Substitutions in a nanobody modelled against a cyclic nucleotide-binding domain

The target was a cyclic nucleotide-binding domain from Eubacteriales bacteria. The site ran across loops and neighbouring helices, with both charged and nonpolar patches.

Target sequence: MEAREFFSEVIGLTDIDLIDRVSGLSKIADFKKGERIVRQGEPQKHINFILEGVFRGYYVNVEGKEITDCLGFRRGEPAMACTRLDLASEINIESATDSRCLQLPIKEIIELNYTYPELQRAYNIMLIQGIERHDNIKKVMQEFDAMRRYQWFLEEYPGLIDIVSHKHIASFLGMMPESLSRLRRTLREGGALK

Starting nanobody (VHH): QVQLVESGGGLVQAGGSLRLSCTASGRASLIDLIAWFRQAPGKEREFLATVFLFRGRTYYMDSVKGRFTISRDKGKNTVYLQMDSLKPEDTAVYYCTAVLSFLKSENYWGQGTQVTVSS

Predicted starting complex, target first:
Amino acid sequence: MEAREFFSEVIGLTDIDLIDRVSGLSKIADFKKGERIVRQGEPQKHINFILEGVFRGYYVNVEGKEITDCLGFRRGEPAMACTRLDLASEINIESATDSRCLQLPIKEIIELNYTYPELQRAYNIMLIQGIERHDNIKKVMQEFDAMRRYQWFLEEYPGLIDIVSHKHIASFLGMMPESLSRLRRTLREGGALK
Amino acid sequence: QVQLVESGGGLVQAGGSLRLSCTASGRASLIDLIAWFRQAPGKEREFLATVFLFRGRTYYMDSVKGRFTISRDKGKNTVYLQMDSLKPEDTAVYYCTAVLSFLKSENYWGQGTQVTVSS
Repeated sequence: MEAREFFSEVIGLTDIDLIDRVSGLSKIADFKKGERIVRQGEPQKHINFILEGVFRGYYVNVEGKEITDCLGFRRGEPAMACTRLDLASEINIESATDSRCLQLPIKEIIELNYTYPELQRAYNIMLIQGIERHDNIKKVMQEFDAMRRYQWFLEEYPGLIDIVSHKHIASFLGMMPESLSRLRRTLREGGALK
Repeated sequence: QVQLVESGGGLVQAGGSLRLSCTASGRASLIDLIAWFRQAPGKEREFLATVFLFRGRTYYMDSVKGRFTISRDKGKNTVYLQMDSLKPEDTAVYYCTAVLSFLKSENYWGQGTQVTVSS
């Protein structure tokens, strides 16, 4: 996919001069499975828009345990921490697969926001989408039991059950890996899952 | 803005084959992936397989890996599920779903197509 097509079709920009400017700043970046692209405690240098692959956001809590915060997989989704562009990240982001992204340098994007209102509007839309996603995850964790969380995961993250490790899925769903194993086995033996 | 129509279901003998179709219309160019699910009577909906449309990568649940195959026809905005070596346990309503790119974050479902495998 050419960068211009990505910014016009996937991001939805319409200002041709802006599309030219962001396309000229962009480059393709490939990452290996397990590669950490954002480090907890460090500023982000690039916005990585997913073209292909799955990314896992996680942090290490006060007890030293990894907590899976989010999973990103949709084309055009920014694999970035949801924070101000110039601040240190509160999470790590790693590639859960071999992956490909369209990269933008954050410093230059901050500069362009002064000139192009459409870029600021696109950024606001991305923030709102991120907030809505996290709100939905929060509601699922507060309102669903473990079985309903698992079924929700299968529907909202199609295919990721076979891509992301069992341990990380269990962490994302707020359950112990043994609990997830029991749910998968129960559904398989009851005929819903094998 | 996206509509999905499944077709190709029917009655088949155990060991037989069927090919299901999932045809997208409307703003189909925004679809990031197509996934297949099934739901047997009295059971919860079960994920089967996914195809990511950008590079064509596929993923299958172990229970259907080797028996089911996804393919696609870009010219017709159609994804196929070839189901071989069918078993009575495969009897269900089969659904496709479309996940759009991030800023168009809507999931769309078809109406479903019945597959019945007689023993």

Binding was never measured, and all structures and outcomes here are computed predictions. Residues are numbered sequentially along each chain, not by an antibody scheme, and belong to the nanobody unless marked as the target's. Each design was built on and compared with the best so far, termed the working design.

S101I/F102K, in CDR3, was predicted to diminish binding greatly. S101 had only grazed the target, whereas F102 had lain against target G76, E77, P78, M126 and Q129. No reliable pose emerged, but lysine plausibly made a poor replacement for a ring on this largely uncharged patch.

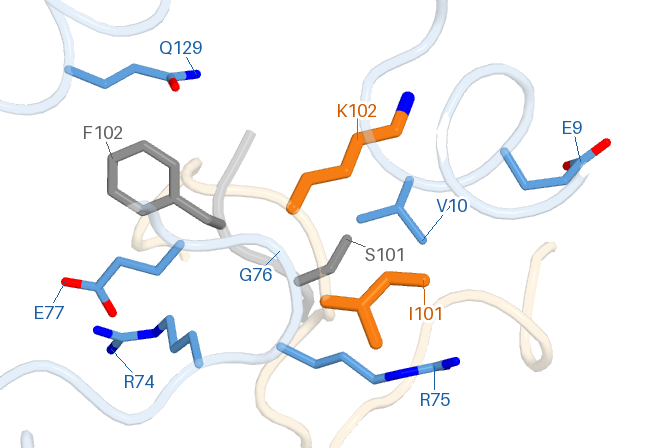
S101I/F102K near target R75, G76 and Q129, with old side chains gray, new ones orange and target residues blue. Each close-up shows one of several predicted models, with close polar atoms joined by dashes; the text follows the consensus of the predictions, so the two can differ.

F102L/L103F was predicted to bind worse. L103 had rested on target I11 and M126, next to the F102 patch. Both positions stayed hydrophobic, yet the complex could not be modelled with confidence, leaving the cause uncertain.

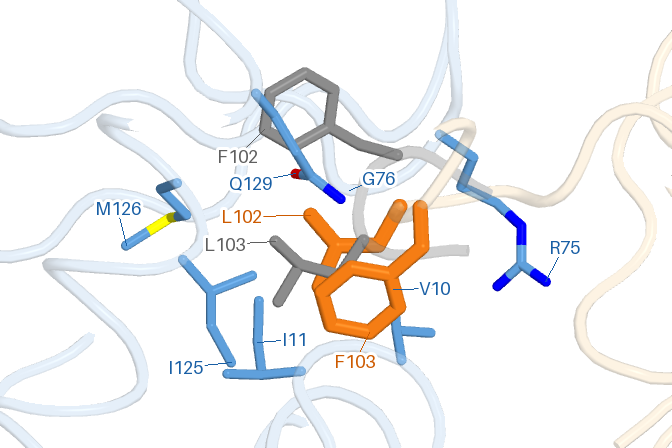
F102L/L103F beside target I11, G76 and M126.

D32S/L103F was predicted to boost binding and became the working design. In CDR1, serine gave up the aspartate's salt bridge to target R75 but kept a hydrogen bond to that residue's backbone. F103 added target I125 to the I11 and M126 contacts, probably covering this nonpolar helical surface more fully. Its presence here also suggested that F102L had been the liability in the previous design.

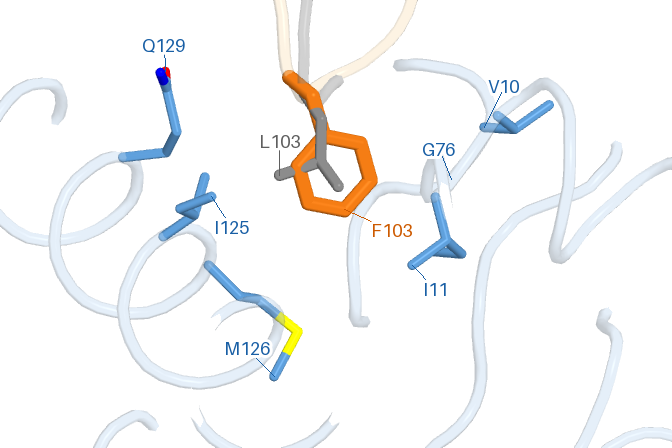
L103F among target I11, I125 and M126.

Predicted binding was much worse with I31T/S101R. I31 in CDR1 and S101 in CDR3 had both just brushed target R75, and the variant could not be placed reliably. Serine may fit where bulkier isoleucine and arginine do not, although neither was tried alone.

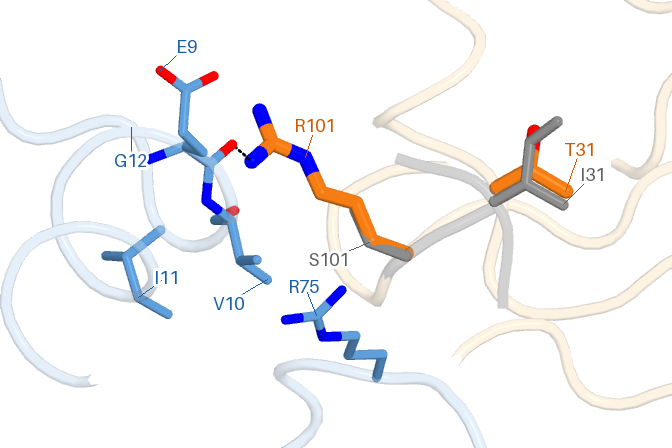
I31T/S101R near target V10 and R75.

The CDR2 pair F52I/R57Q was predicted to diminish binding sharply. F52 had leaned on target I163, and R57 had hydrogen-bonded to the backbone of target D98. Without a dependable pose, the effects of losing the ring and shortening the arginine could not be separated.

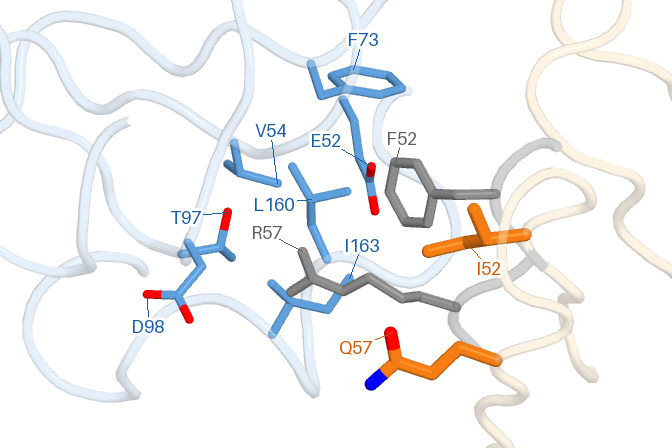
F52I/R57Q near target D98 and I163.

S32Y/S105R was predicted to bind far worse. Tyrosine reached target E52, G53, F73 and R74, but the serine's bond to the target R75 backbone disappeared, as did several CDR2 contacts. In CDR3, R105 brought positive charge close to target R74 and R133. Crowding and repulsion probably outweighed the added contacts.

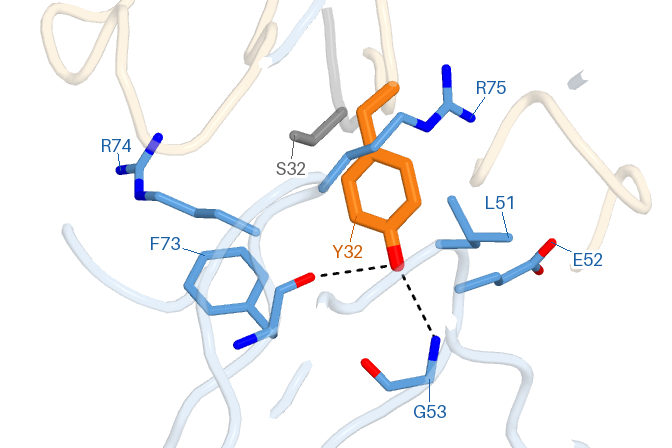
S32Y beside target E52, F73 and R75.

F52K/F54L/V99D was predicted to diminish binding. K52 lost target I163, and L54 kept little of the ring's contact with target L51, E52 and R100. In CDR3, D99 formed a salt bridge with target R74 but gave up the valine's packing on target F73 and P158. The pose shifted, suggesting that the new ion pair did not make up for the lost packing.

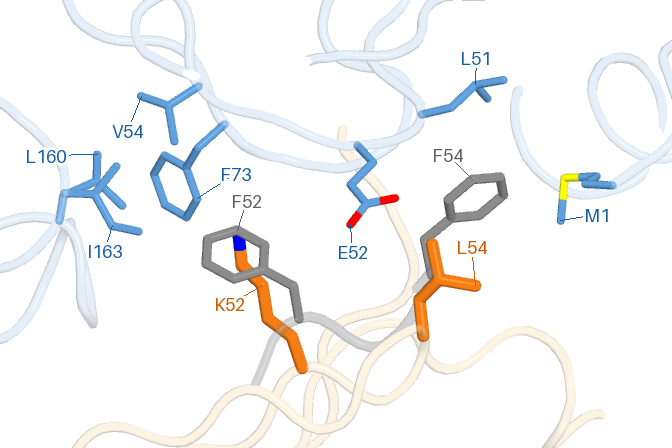
F52K/F54L near target L51, E52 and I163.

R57S/F102W was predicted to boost binding greatly, and both substitutions entered the working design. S57 hydrogen-bonded to target E52, replacing the arginine's bond to target D98. W102 kept the backbone pairing with target R75, extended its packing to target R74, G76 and G130, and hydrogen-bonded to target Q129. A broad ring with a hydrogen-bond donor seemed to suit this glycine-lined surface, though the gain belonged to the pair.

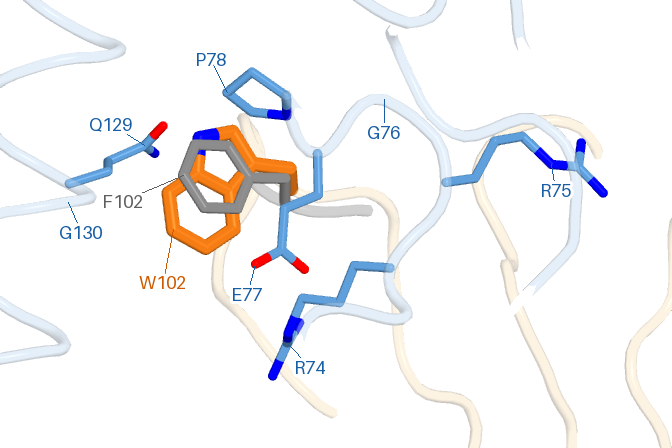
F102W against target G76, P78, Q129 and G130.

With L53M/R55G in CDR2, the nanobody was predicted to bind much worse. Position 53 remained peripheral. Glycine kept a backbone hydrogen bond to target E52 but lost the arginine's packing there and its salt bridge to target D30. Farther off, F47 and T50 lost contacts around target P158 to I161, hinting at a wider loosening.

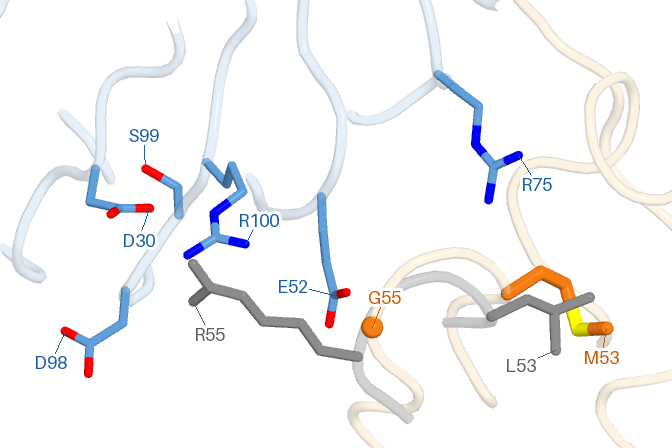
L53M/R55G near target D30, E52 and R75.

A large drop in predicted binding followed S32E/L100D. E32 lost the serine's hydrogen bond to the target R75 backbone, and D100 in CDR3 lost the leucine's backbone bond to target R74. Neither acid formed a salt bridge with these arginines, so nearby opposite charge was evidently not enough.

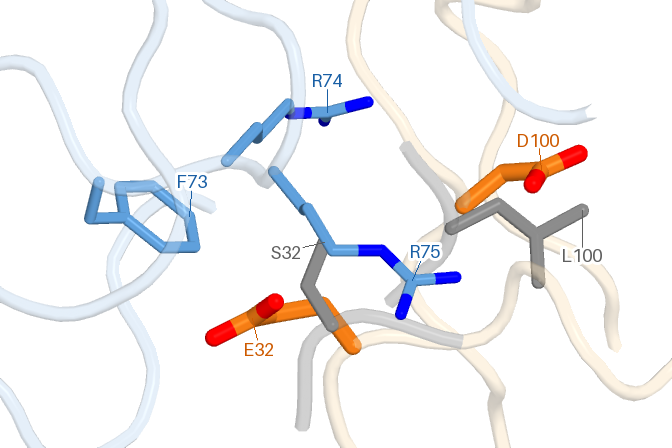
S32E/L100D beside target F73, R74 and R75.

R55G/W102F/S105G was predicted to diminish binding markedly. G55 hardly reached target E52, while position 105 stayed in light contact. F102 regained target M126 but lacked the tryptophan's side-chain hydrogen bond to target Q129 and its packing on target R74, G130 and R133. This was consistent with a preference for tryptophan, although R55G may have contributed.

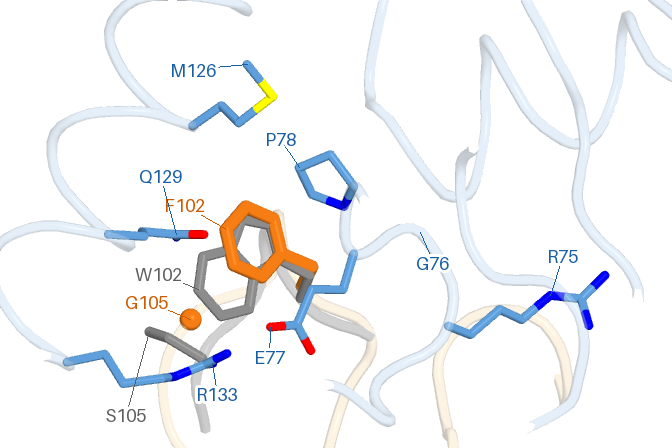
W102F/S105G near target R75, Q129 and R133.

L53M/F54D/S105G was predicted to bind better and was carried forward as the working design. D54 still packed on target L51 and E52 and gained a salt bridge to target R75, which apparently offset its proximity to the acidic E52. G105 made a backbone hydrogen bond to target R74, perhaps aided by glycine's flexibility, while M53 only skimmed the target. L53M and S105G had each appeared in a poorer design, so their individual value remained unclear.

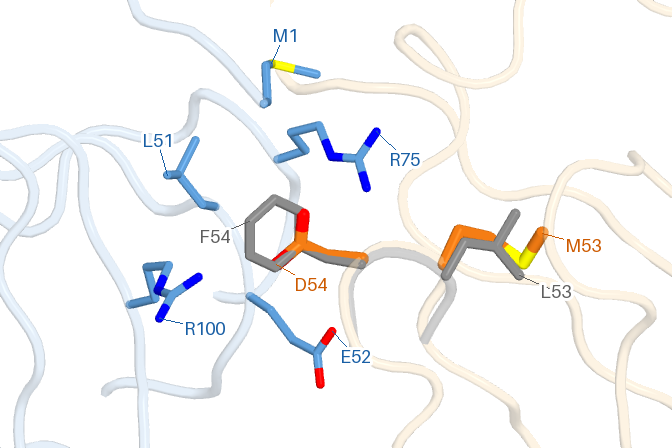
L53M/F54D near target L51, E52 and R75.

R55G/E106K left predicted binding essentially unchanged and was not kept. Contacts from positions 54 and 55 to target E52 thinned, but the like-charge approaches of D54 to target E52 and of R55 to target R100 also went, possibly balancing the loss. K106 in CDR3 merely brushed target R74, where glutamate had made no lasting contact.

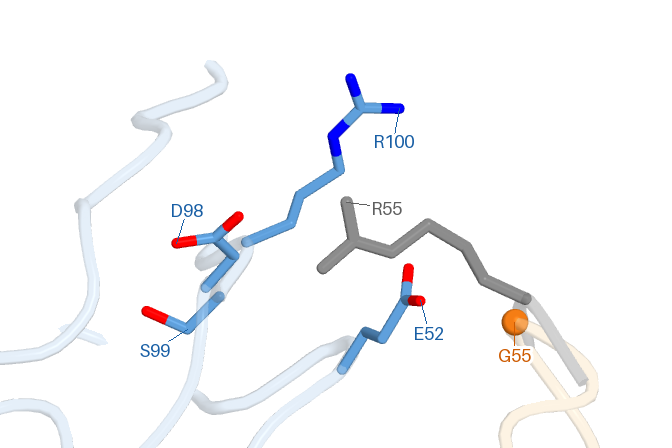
R55G near target E52 and R100.

A28E/G105P was predicted to diminish binding. A28 in CDR1 and G105 had made backbone hydrogen bonds to target R75 and R74, respectively, and both were lost. Proline has no amide hydrogen and restricts the backbone, which could account for the loss at position 105.

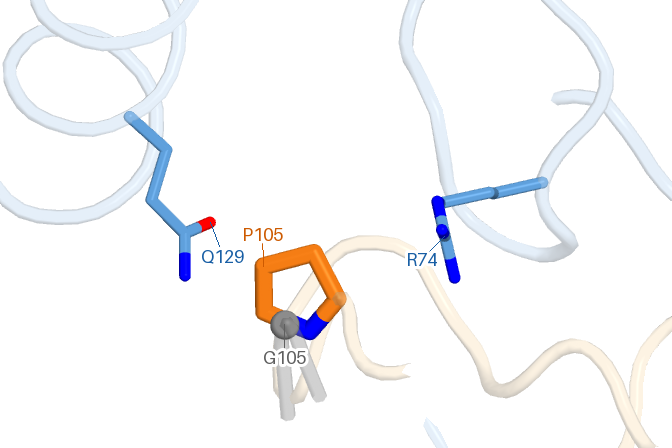
G105P beside target R74 and Q129.

I34V/R55G/L100G was also predicted to bind worse. Position 34 in CDR1 stayed off the interface, and G100 gained a backbone hydrogen bond to target R74. G55 kept its backbone bond to target E52, but both it and D54 stopped packing there. A similar loss had been tolerated with R55G/E106K, so the contacts did not fully explain the result.

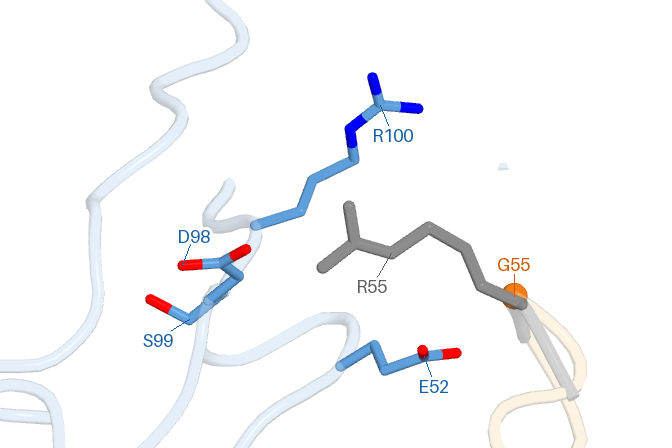
R55G beside target E52, S99 and R100.

For S32E/M53D, the prediction was much worse binding. E32 formed a salt bridge with target R75 but again lost the hydrogen bond to its backbone, and D53 made no stable contact. F37, F47 and T50 lost contacts with target P158 or I161, suggesting that the substitutions had unsettled the wider interface.

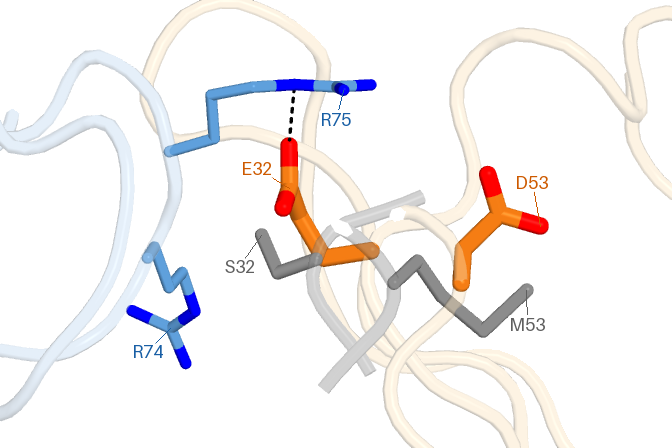
S32E/M53D near target R74 and R75.

The best design overall carried D32S/L53M/F54D/R57S/F102W/L103F/S105G. It had a confidently modelled interface and was predicted to bind far better than the starting nanobody.

Final sequence: QVQLVESGGGLVQAGGSLRLSCTASGRASLISLIAWFRQAPGKEREFLATVFMDRGSTYYMDSVKGRFTISRDKGKNTVYLQMDSLKPEDTAVYYCTAVLSWFKGENYWGQGTQVTVSS

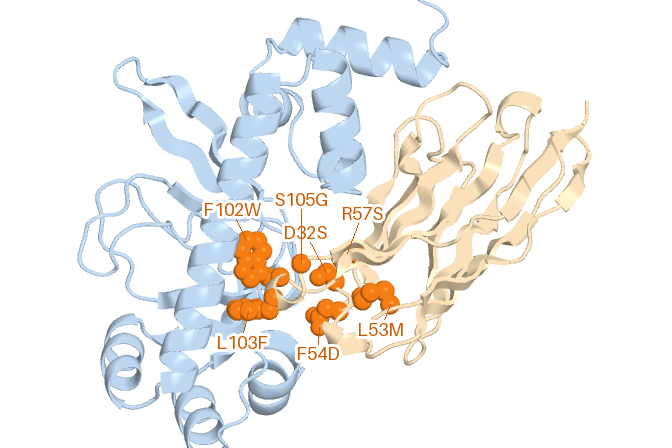
The final complex, with the target pale blue, the nanobody pale orange and side chains that differ from the start as orange spheres.

For this target, the predictions favored a binder that gripped the target's F73 to P78 loop, often through backbone hydrogen bonds. That meant a broad aromatic, preferably tryptophan, at 102 beside target Q129, phenylalanine at 103 on target I11, I125 and M126, and small residues at 32, 101 and 105. In CDR2, they favored aspartate at 54 opposite target R75 and serine at 57 bonded to target E52, with F52 and R55 retained. L33, A35, F37, F47 and V99 supplied nonpolar packing around target P158, and T50 bonded to the target backbone there.

The predictions disfavored designs with a nonaromatic residue at 52 or 102, tyrosine or glutamate at 32, arginine at 101 or 105, proline at 105, or an acid at 99 or 100. Glycine at 55 was at best neutral, and new salt bridges did not rescue designs that lost packing or backbone hydrogen bonds. Because substitutions always came in groups, each of these preferences remained an inference.